The target is a bacterial cytochrome c domain-containing protein.

Target sequence: MLRTTLAVLALSAAGAAYAQDAEVSVAKGERISRIGGCHDCHTAGFNEAGGTIDPATALKGSPVGFQGPWGTTYASNLRMKAREHTEDDFVAYIAALETRPPMPWFNLHYLDETEVRSLHQYIISLGEPGEPTPAYVPPGQPPQSPFIVFAPPTMPGS

Starting minibinder sequence: LIELIILAILYQIKRIFREMRIELYKNSAGDSEEERKKRRKKLDKIHAPEKVVDEMIKIIAALL

Backbone model:
């Protein structure tokens, strides 16, 4: 019983870790960044260009704020965020991430470790980080940047 | 057989280190610069022994 249980645990742990390392790649990271919507907010001009990634702006964040009841938030410079963490630390950072709207942090918790490591490698591969985006502005304070207002749904006939 | 048991133990140790990192990041929203520096020091304390575990994994895996 004990020897069989230890053998099963050993085989399972080794197999999972080995498969994970073999499948990490920049190409997988790029795919995750696209289907995960990273470029939608963190790459200036991406939506207006119909999904063309400009290498000069890719994941450098945006100076345009997102305003709502939470204040005004900005899509951070992900090249800077990725450089602040080792690959191992980035996995933990993403697993624990909770932040302000409209960043859908809860979806990132569904990425597996291979996907997060691949995303980190992709972001690092994009090159020099550039500058930070504007800091969070609390509710009731005017931002010094352009911003998009998130309003409640408008009812028909109002 | 013994090599597989050692690998399982080493990977369990790595999982413990991962859980420790996740815990360090759970309180990170709105952290000050000083709090970020303290977390980095704690992360560095995890990195050093983890490098040793990674090298041991490479050595043991090569014996299989």
């Amino acid at each position: 019983m004990l020897r069989t249980t230890l053998a099963v645990l050993a085989l399972s742990a080794a197999g999972a870790a080995y498969a994970q390392d073999a499948e990490v790649s920049v190409a997988k990271g790029e795919r995750i960044s696209r289907i995960g919507g990273c470029h939608d907010c963190h790459t200036a001009g991406f939506n207006e260009a119909g999904g063309t990634i400009d290498p000069a702006t890719a994941l450098k964040g945006s100076p345009v704020g997102f305003q709502g009841p939470w204040g005004t938030t900005y899509a951070s410079n992900l090249r800077m965020k990725a450089r602040e963490h080792t690959e191992d630390d980035f996995v933990a950072y993403i697993a624990a991430l909770e932040t302000r709207p409209p960043m859908p942090w809860f979806n990132l918790h569904y990425l597996d470790e291979t996907e997060v490591r691949s995303l980190h490698q992709y972001i690092i591969s994009l090159g020099e980080p550039g500058e930070p985006t504007p800091a969070y502005v609390p509710p009731g304070q005017p931002p010094q940047s352009p911003f998009i207002v998130f309003a409640p749904p408008t009812m028909p006939g109002s | 057989l013994i090599e597989l048991i050692i690998l399982a133990i080493l990977y369990q140790i790595k999982r413990i280190f991962r859980e420790m990192r996740i815990e360090l990041y759970k309180n990170s929203a709105g952290d000050s610069e000083e709090e970020r520096k303290k977390r980095r020091k704690k992360l560095d304390k995890i990195h050093a022994p983890e490098k040793v575990v990674d090298e041991m994994i490479k050595i043991i895996a090569a014996l299989l």

Every structure and every effect on binding described here comes from computation, not from measurement.

The first variant, Y25T/A29N, ranks far lower than the starting design, which remains the reference. Binder Tyr25, on helix 1, hydrogen-bonds to target His85 and lies against His85, Asp89, Ala92 and Tyr93, while binder Ala29 in the loop only grazes target Glu98. The variant cannot be placed reliably. Threonine is probably too short to cover the ring's footprint, although Asn29 may also contribute.

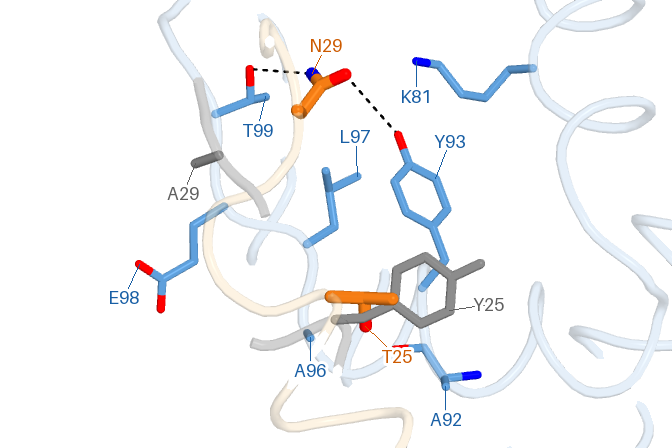
Y25T/A29N near target Ala92, Tyr93 and Glu98, with old side chains in gray, new ones in orange and target residues in blue. In every panel, a dashed line is a polar contact in that particular model; some don't hold up in repeat predictions, and the text doesn't count them.

R18L/G30D is predicted to boost binding greatly and becomes the reference. On helix 1, binder Arg18 forms a salt bridge with target Glu113; leucine trades this for nonpolar packing against target Val91 and Ala92. In the binder's loop, Gly30 has no stable partner, whereas Asp30 pairs with target Arg100. Both replacements suit their new neighbors, so the gain could come from either or both.

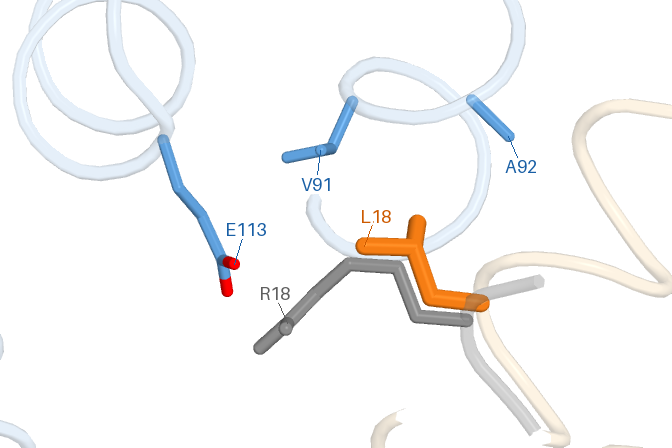
R18L with target Val91, Ala92 and Glu113.

K26W/D30E is strongly disfavored by the calculation. Binder Lys26, in the loop, just brushes target Ala96, and tryptophan makes fuller contact there. Binder Glu30 keeps the salt bridge to target Arg100. These contacts do not explain the loss, and the reference keeps Lys26 and Asp30.

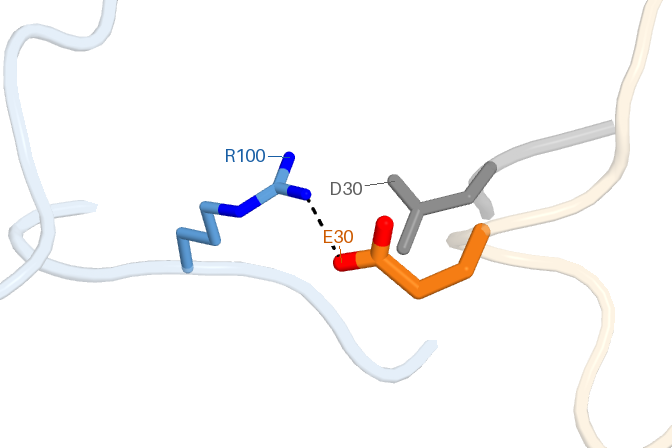
D30E beside target Arg100.

I22W/A61I underperforms badly in silico. Binder Ile22 on helix 1 rests on target Ala92 and Ala95, while Ala61 on helix 2 hardly reaches target Tyr18. The model finds no dependable arrangement for the variant. Small alanines let a helix approach closely, so a plausible inference is that tryptophan is too bulky at position 22.

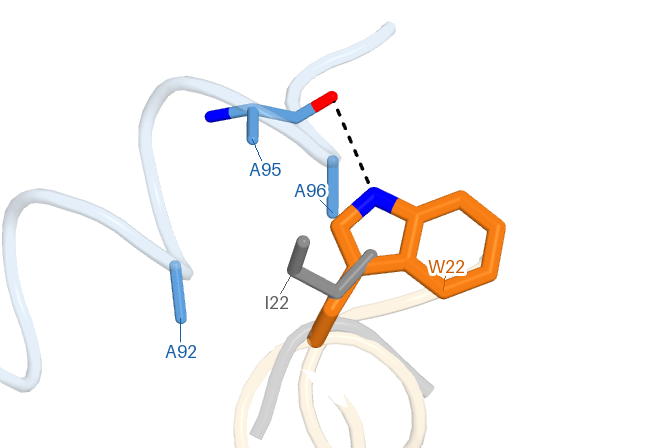
I22W with target Ala92, Ala95 and Ala96.

With L1K/Y25R, the design is much less likely to bind, by the model. The binder's terminal Leu1 makes only glancing contact with target Ala7, so suspicion falls on the loss of Tyr25. Arginine could in principle pair with target Asp89, but it lacks the aromatic ring that spans this patch, and no convincing complex emerges.

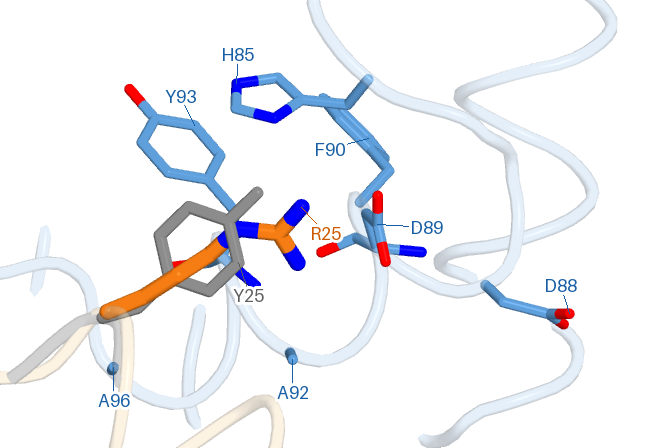
Y25R laid onto the reference pose, near target His85, Asp89, Ala92 and Tyr93.

A8M/Y11L is predicted to diminish binding sharply. Both positions are on binder helix 1, where Ala8 has no persistent contact in the reference and Tyr11 leans on target Ala17. The variant's placement is uncertain. Leucine may lack tyrosine's reach, or methionine may crowd the neighboring target helix.

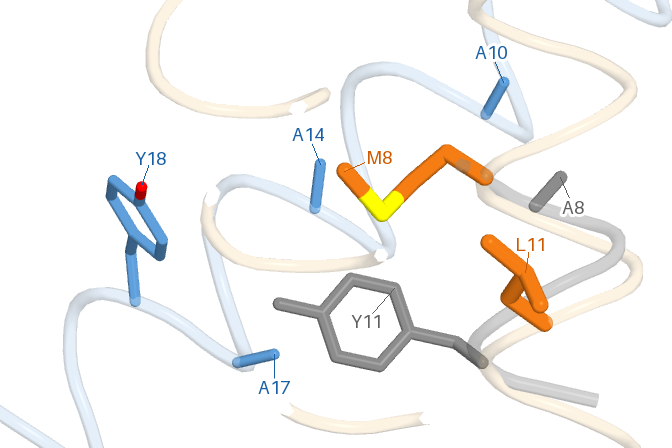
A8M/Y11L laid onto the reference pose, near target Ala10, Ala14, Ala17 and Tyr18.

Y11H/L43F ranks far below the reference. It alters both binder helices, at Tyr11 against target Ala17 and at Leu43 against target Asp89, and yields no trustworthy pose. Histidine is smaller and more polar than tyrosine, and phenylalanine is bulkier than leucine, so either could upset the fit.

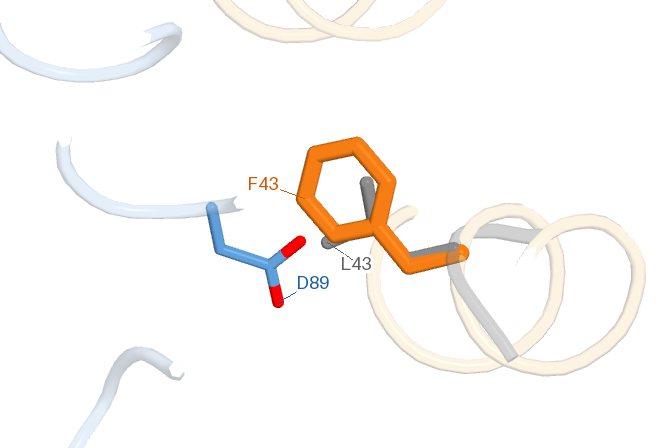
L43F beside target Asp89.

The calculation heavily disfavors L4V/L18I. Binder Leu4, early in helix 1, touches target Leu11, and valine touches both Ala10 and Leu11. Binder Ile18, however, loses leucine's packing against target Val91 and Ala92 and merely skims Glu113. That makes position 18 the likelier cause: isoleucine matches leucine in size but branches closer to the backbone.

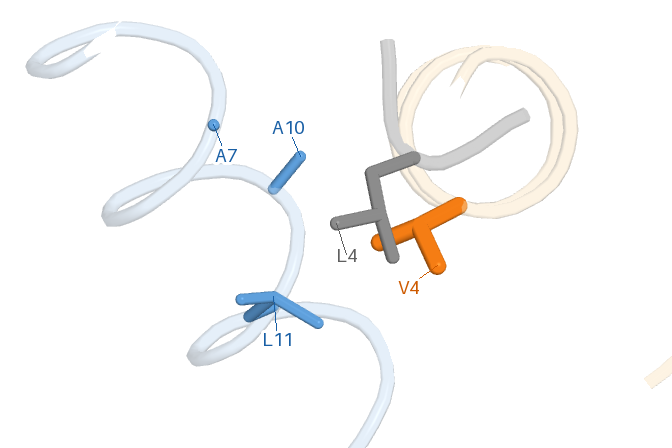
L4V with target Ala7, Ala10 and Leu11.

R21F/R40H underperforms by a wide margin in silico. Binder Arg21 on helix 1 lies along target Asp88, Asp89 and Ala92, and Arg40 on helix 2 hydrogen-bonds to the backbone of target Glu84. Both also form salt bridges with Asp89. The variant has no well-defined binding mode, plausibly because it removes two positive charges facing an acidic patch.

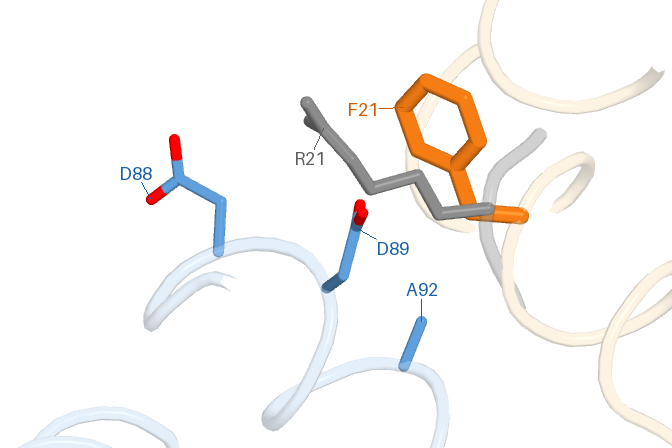
R21F with target Asp88, Asp89 and Ala92.

Y11R/L18F ranks lower than the reference. Binder Arg11 does not maintain tyrosine's contact with target Ala17, while Phe18 still covers target Val91 and Ala92. The binder shifts, and its Arg21 no longer rests against target Asp88. The shift may reflect the lost tyrosine contact, the room needed for the new ring, or both.

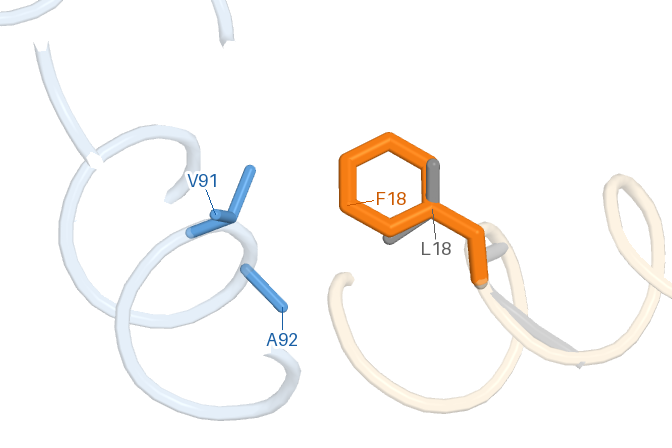
L18F at target Val91 and Ala92, with the reference binder laid onto the variant's pose.

R21K/A29E is favored by the calculation and is carried forward as the reference. Binder Lys21 keeps the salt bridge to target Asp89 without arginine's broader packing. Where binder Ala29 scarcely meets target Glu98 and Thr99, glutamate hydrogen-bonds to target Tyr93 and contacts Leu97.

Contacts around target Asp89 also rearrange: binder Tyr25 and Leu43 lose their packing there, Arg40 loses its salt bridge, His47 gains packing, and Glu50 brings a like charge close. The added loop contacts may outweigh the losses, but neither replacement is tested alone.

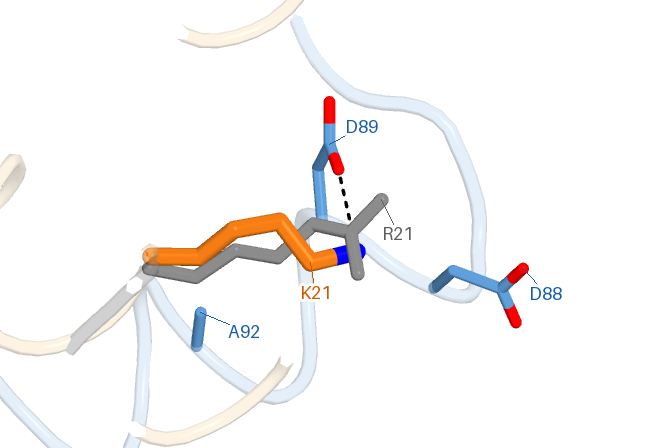
R21K with target Asp88, Asp89 and Ala92.

R36K/H47S outperforms that reference in silico and takes its place. On helix 2, binder Arg36 has no lasting contact, whereas lysine forms a salt bridge with target Glu84, despite nearby target Lys81. Binder Ser47 gives up histidine's hydrogen bond and packing with target Asp89, leaving only marginal contact. Meanwhile binder Tyr25 and Leu43 settle back against Asp89, and Glu50 is no longer close to it. The new charge pair, reduced crowding or both could account for the gain.

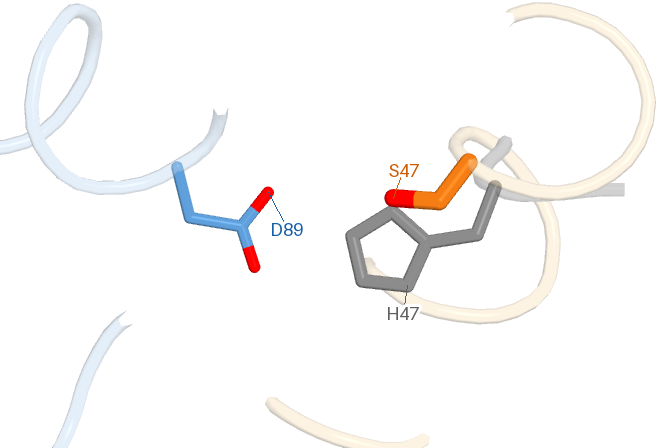
H47S beside target Asp89.

Y25E/E29R is predicted to diminish binding. Binder Glu25 still touches target Ala92 and Tyr93 but loses tyrosine's hydrogen bond to His85 and its packing against His85 and Asp89. Binder Glu29 rests on target Thr99 in the current reference; arginine keeps that contact and adds target Arg100, bringing two positive charges together. Both changes look unhelpful.

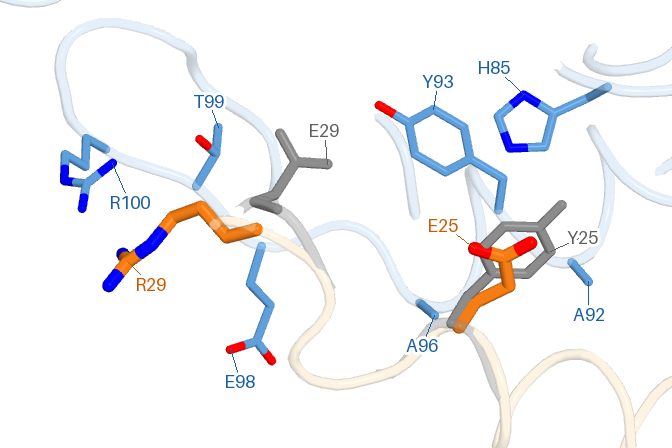
Y25E/E29R near target His85, Ala92, Tyr93, Thr99 and Arg100.

K26I/E29F is less likely to bind than the reference, by the model. Binder Ile26, like lysine, only grazes target Ala96. Binder Phe29 touches target Arg100 as well as Thr99, but the extra contact may not repay the loss of a negative charge near that arginine.

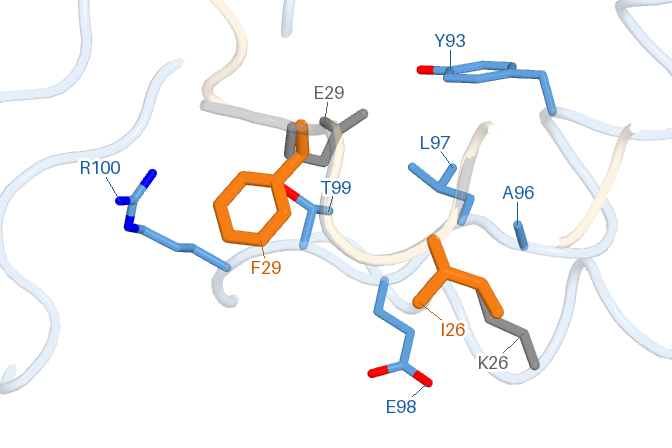
K26I/E29F near target Ala96, Thr99 and Arg100.

K26I/E29W also ranks lower. Binder Trp29 spreads from target Thr99 onto Glu98 and Arg100, while Ile26 stays at the edge of target Ala96. Again a wider footprint brings no net benefit, although both aromatic variants share K26I, which could itself be responsible.

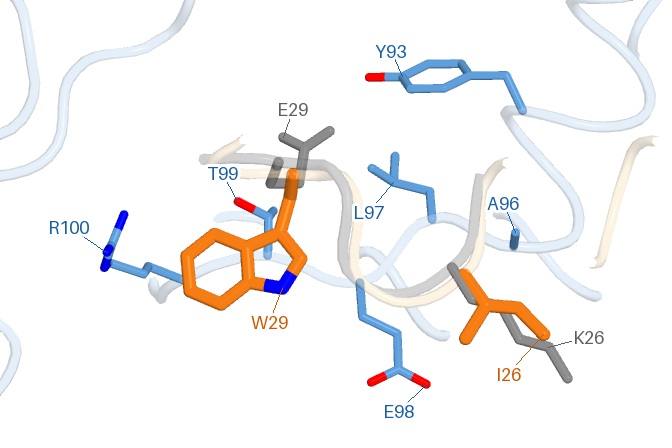
K26I/E29W near target Ala96, Glu98, Thr99 and Arg100.

L18Y/L43N is strongly disfavored by the calculation. Binder Tyr18 retains contact with target Val91 and Ala92, but Asn43 all but loses leucine's contact with target Asp89. Binder Tyr25 also loses its hydrogen bond to target His85 and its packing against Asp89. That disruption seems to outweigh binder Glu29 gaining contact with target Tyr93 and binder Glu50 moving away from target Asp88.

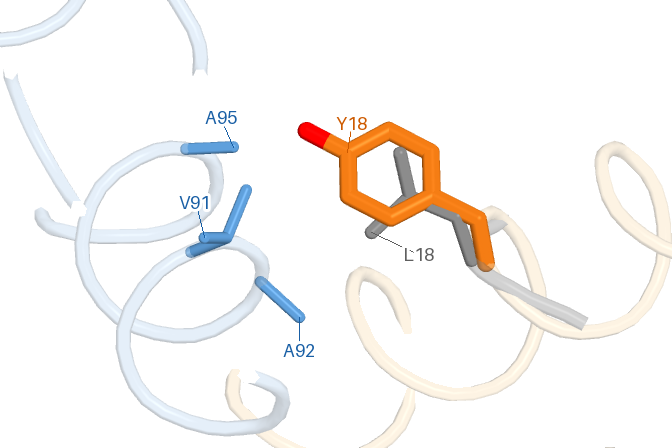
L18Y with target Val91, Ala92 and Ala95.

The best design overall carries R18L/R21K/A29E/G30D/R36K/H47S. It ranks far higher than the start, and its interface is predicted with confidence.

Final sequence: LIELIILAILYQIKRIFLEMKIELYKNSEDDSEEEKKKRRKKLDKISAPEKVVDEMIKIIAALL

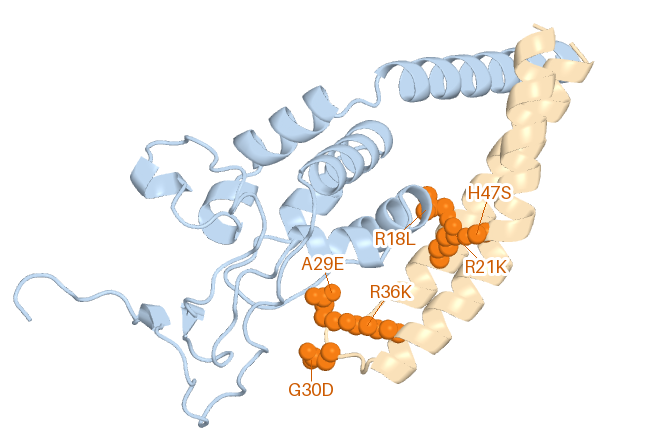
The final complex, with the target in pale blue, the binder in pale orange and side chains that differ from the start as orange spheres.

For this target, the predictions favor a closely fitting, largely nonpolar face on binder helix 1. Leu18 meets target Val91 and Ala92, Ile22 covers target Ala92, Ala95 and Ala96, and Tyr25 supplies both a broad ring and a hydrogen bond to target His85. Earlier on that helix, Leu4, Ala8 and Tyr11 cover target Ala10, Leu11 and Ala17, while Leu43 on helix 2 rests against target Asp89.

Around this core, the predictions favor complementary charges: binder Lys21 with target Asp89, binder Lys36 with target Glu84, and binder Asp30 with target Arg100. The best design also has glutamate at position 29 and a small serine at 47. Its Glu50 and Asp54 remain near target Asp88, a possible repulsion that no variant tests directly.

Because the replacements come in pairs, preferences at single positions are inferences. With that caveat, the predictions argue against replacing binder Tyr11, Tyr25 or Leu43, putting isoleucine or an aromatic ring at 18, enlarging 22, or stripping the positive charges that face the target's acidic patch. They also disfavor loading binder loop positions 26 and 29 with bulky hydrophobic side chains, even when these touch more of the target.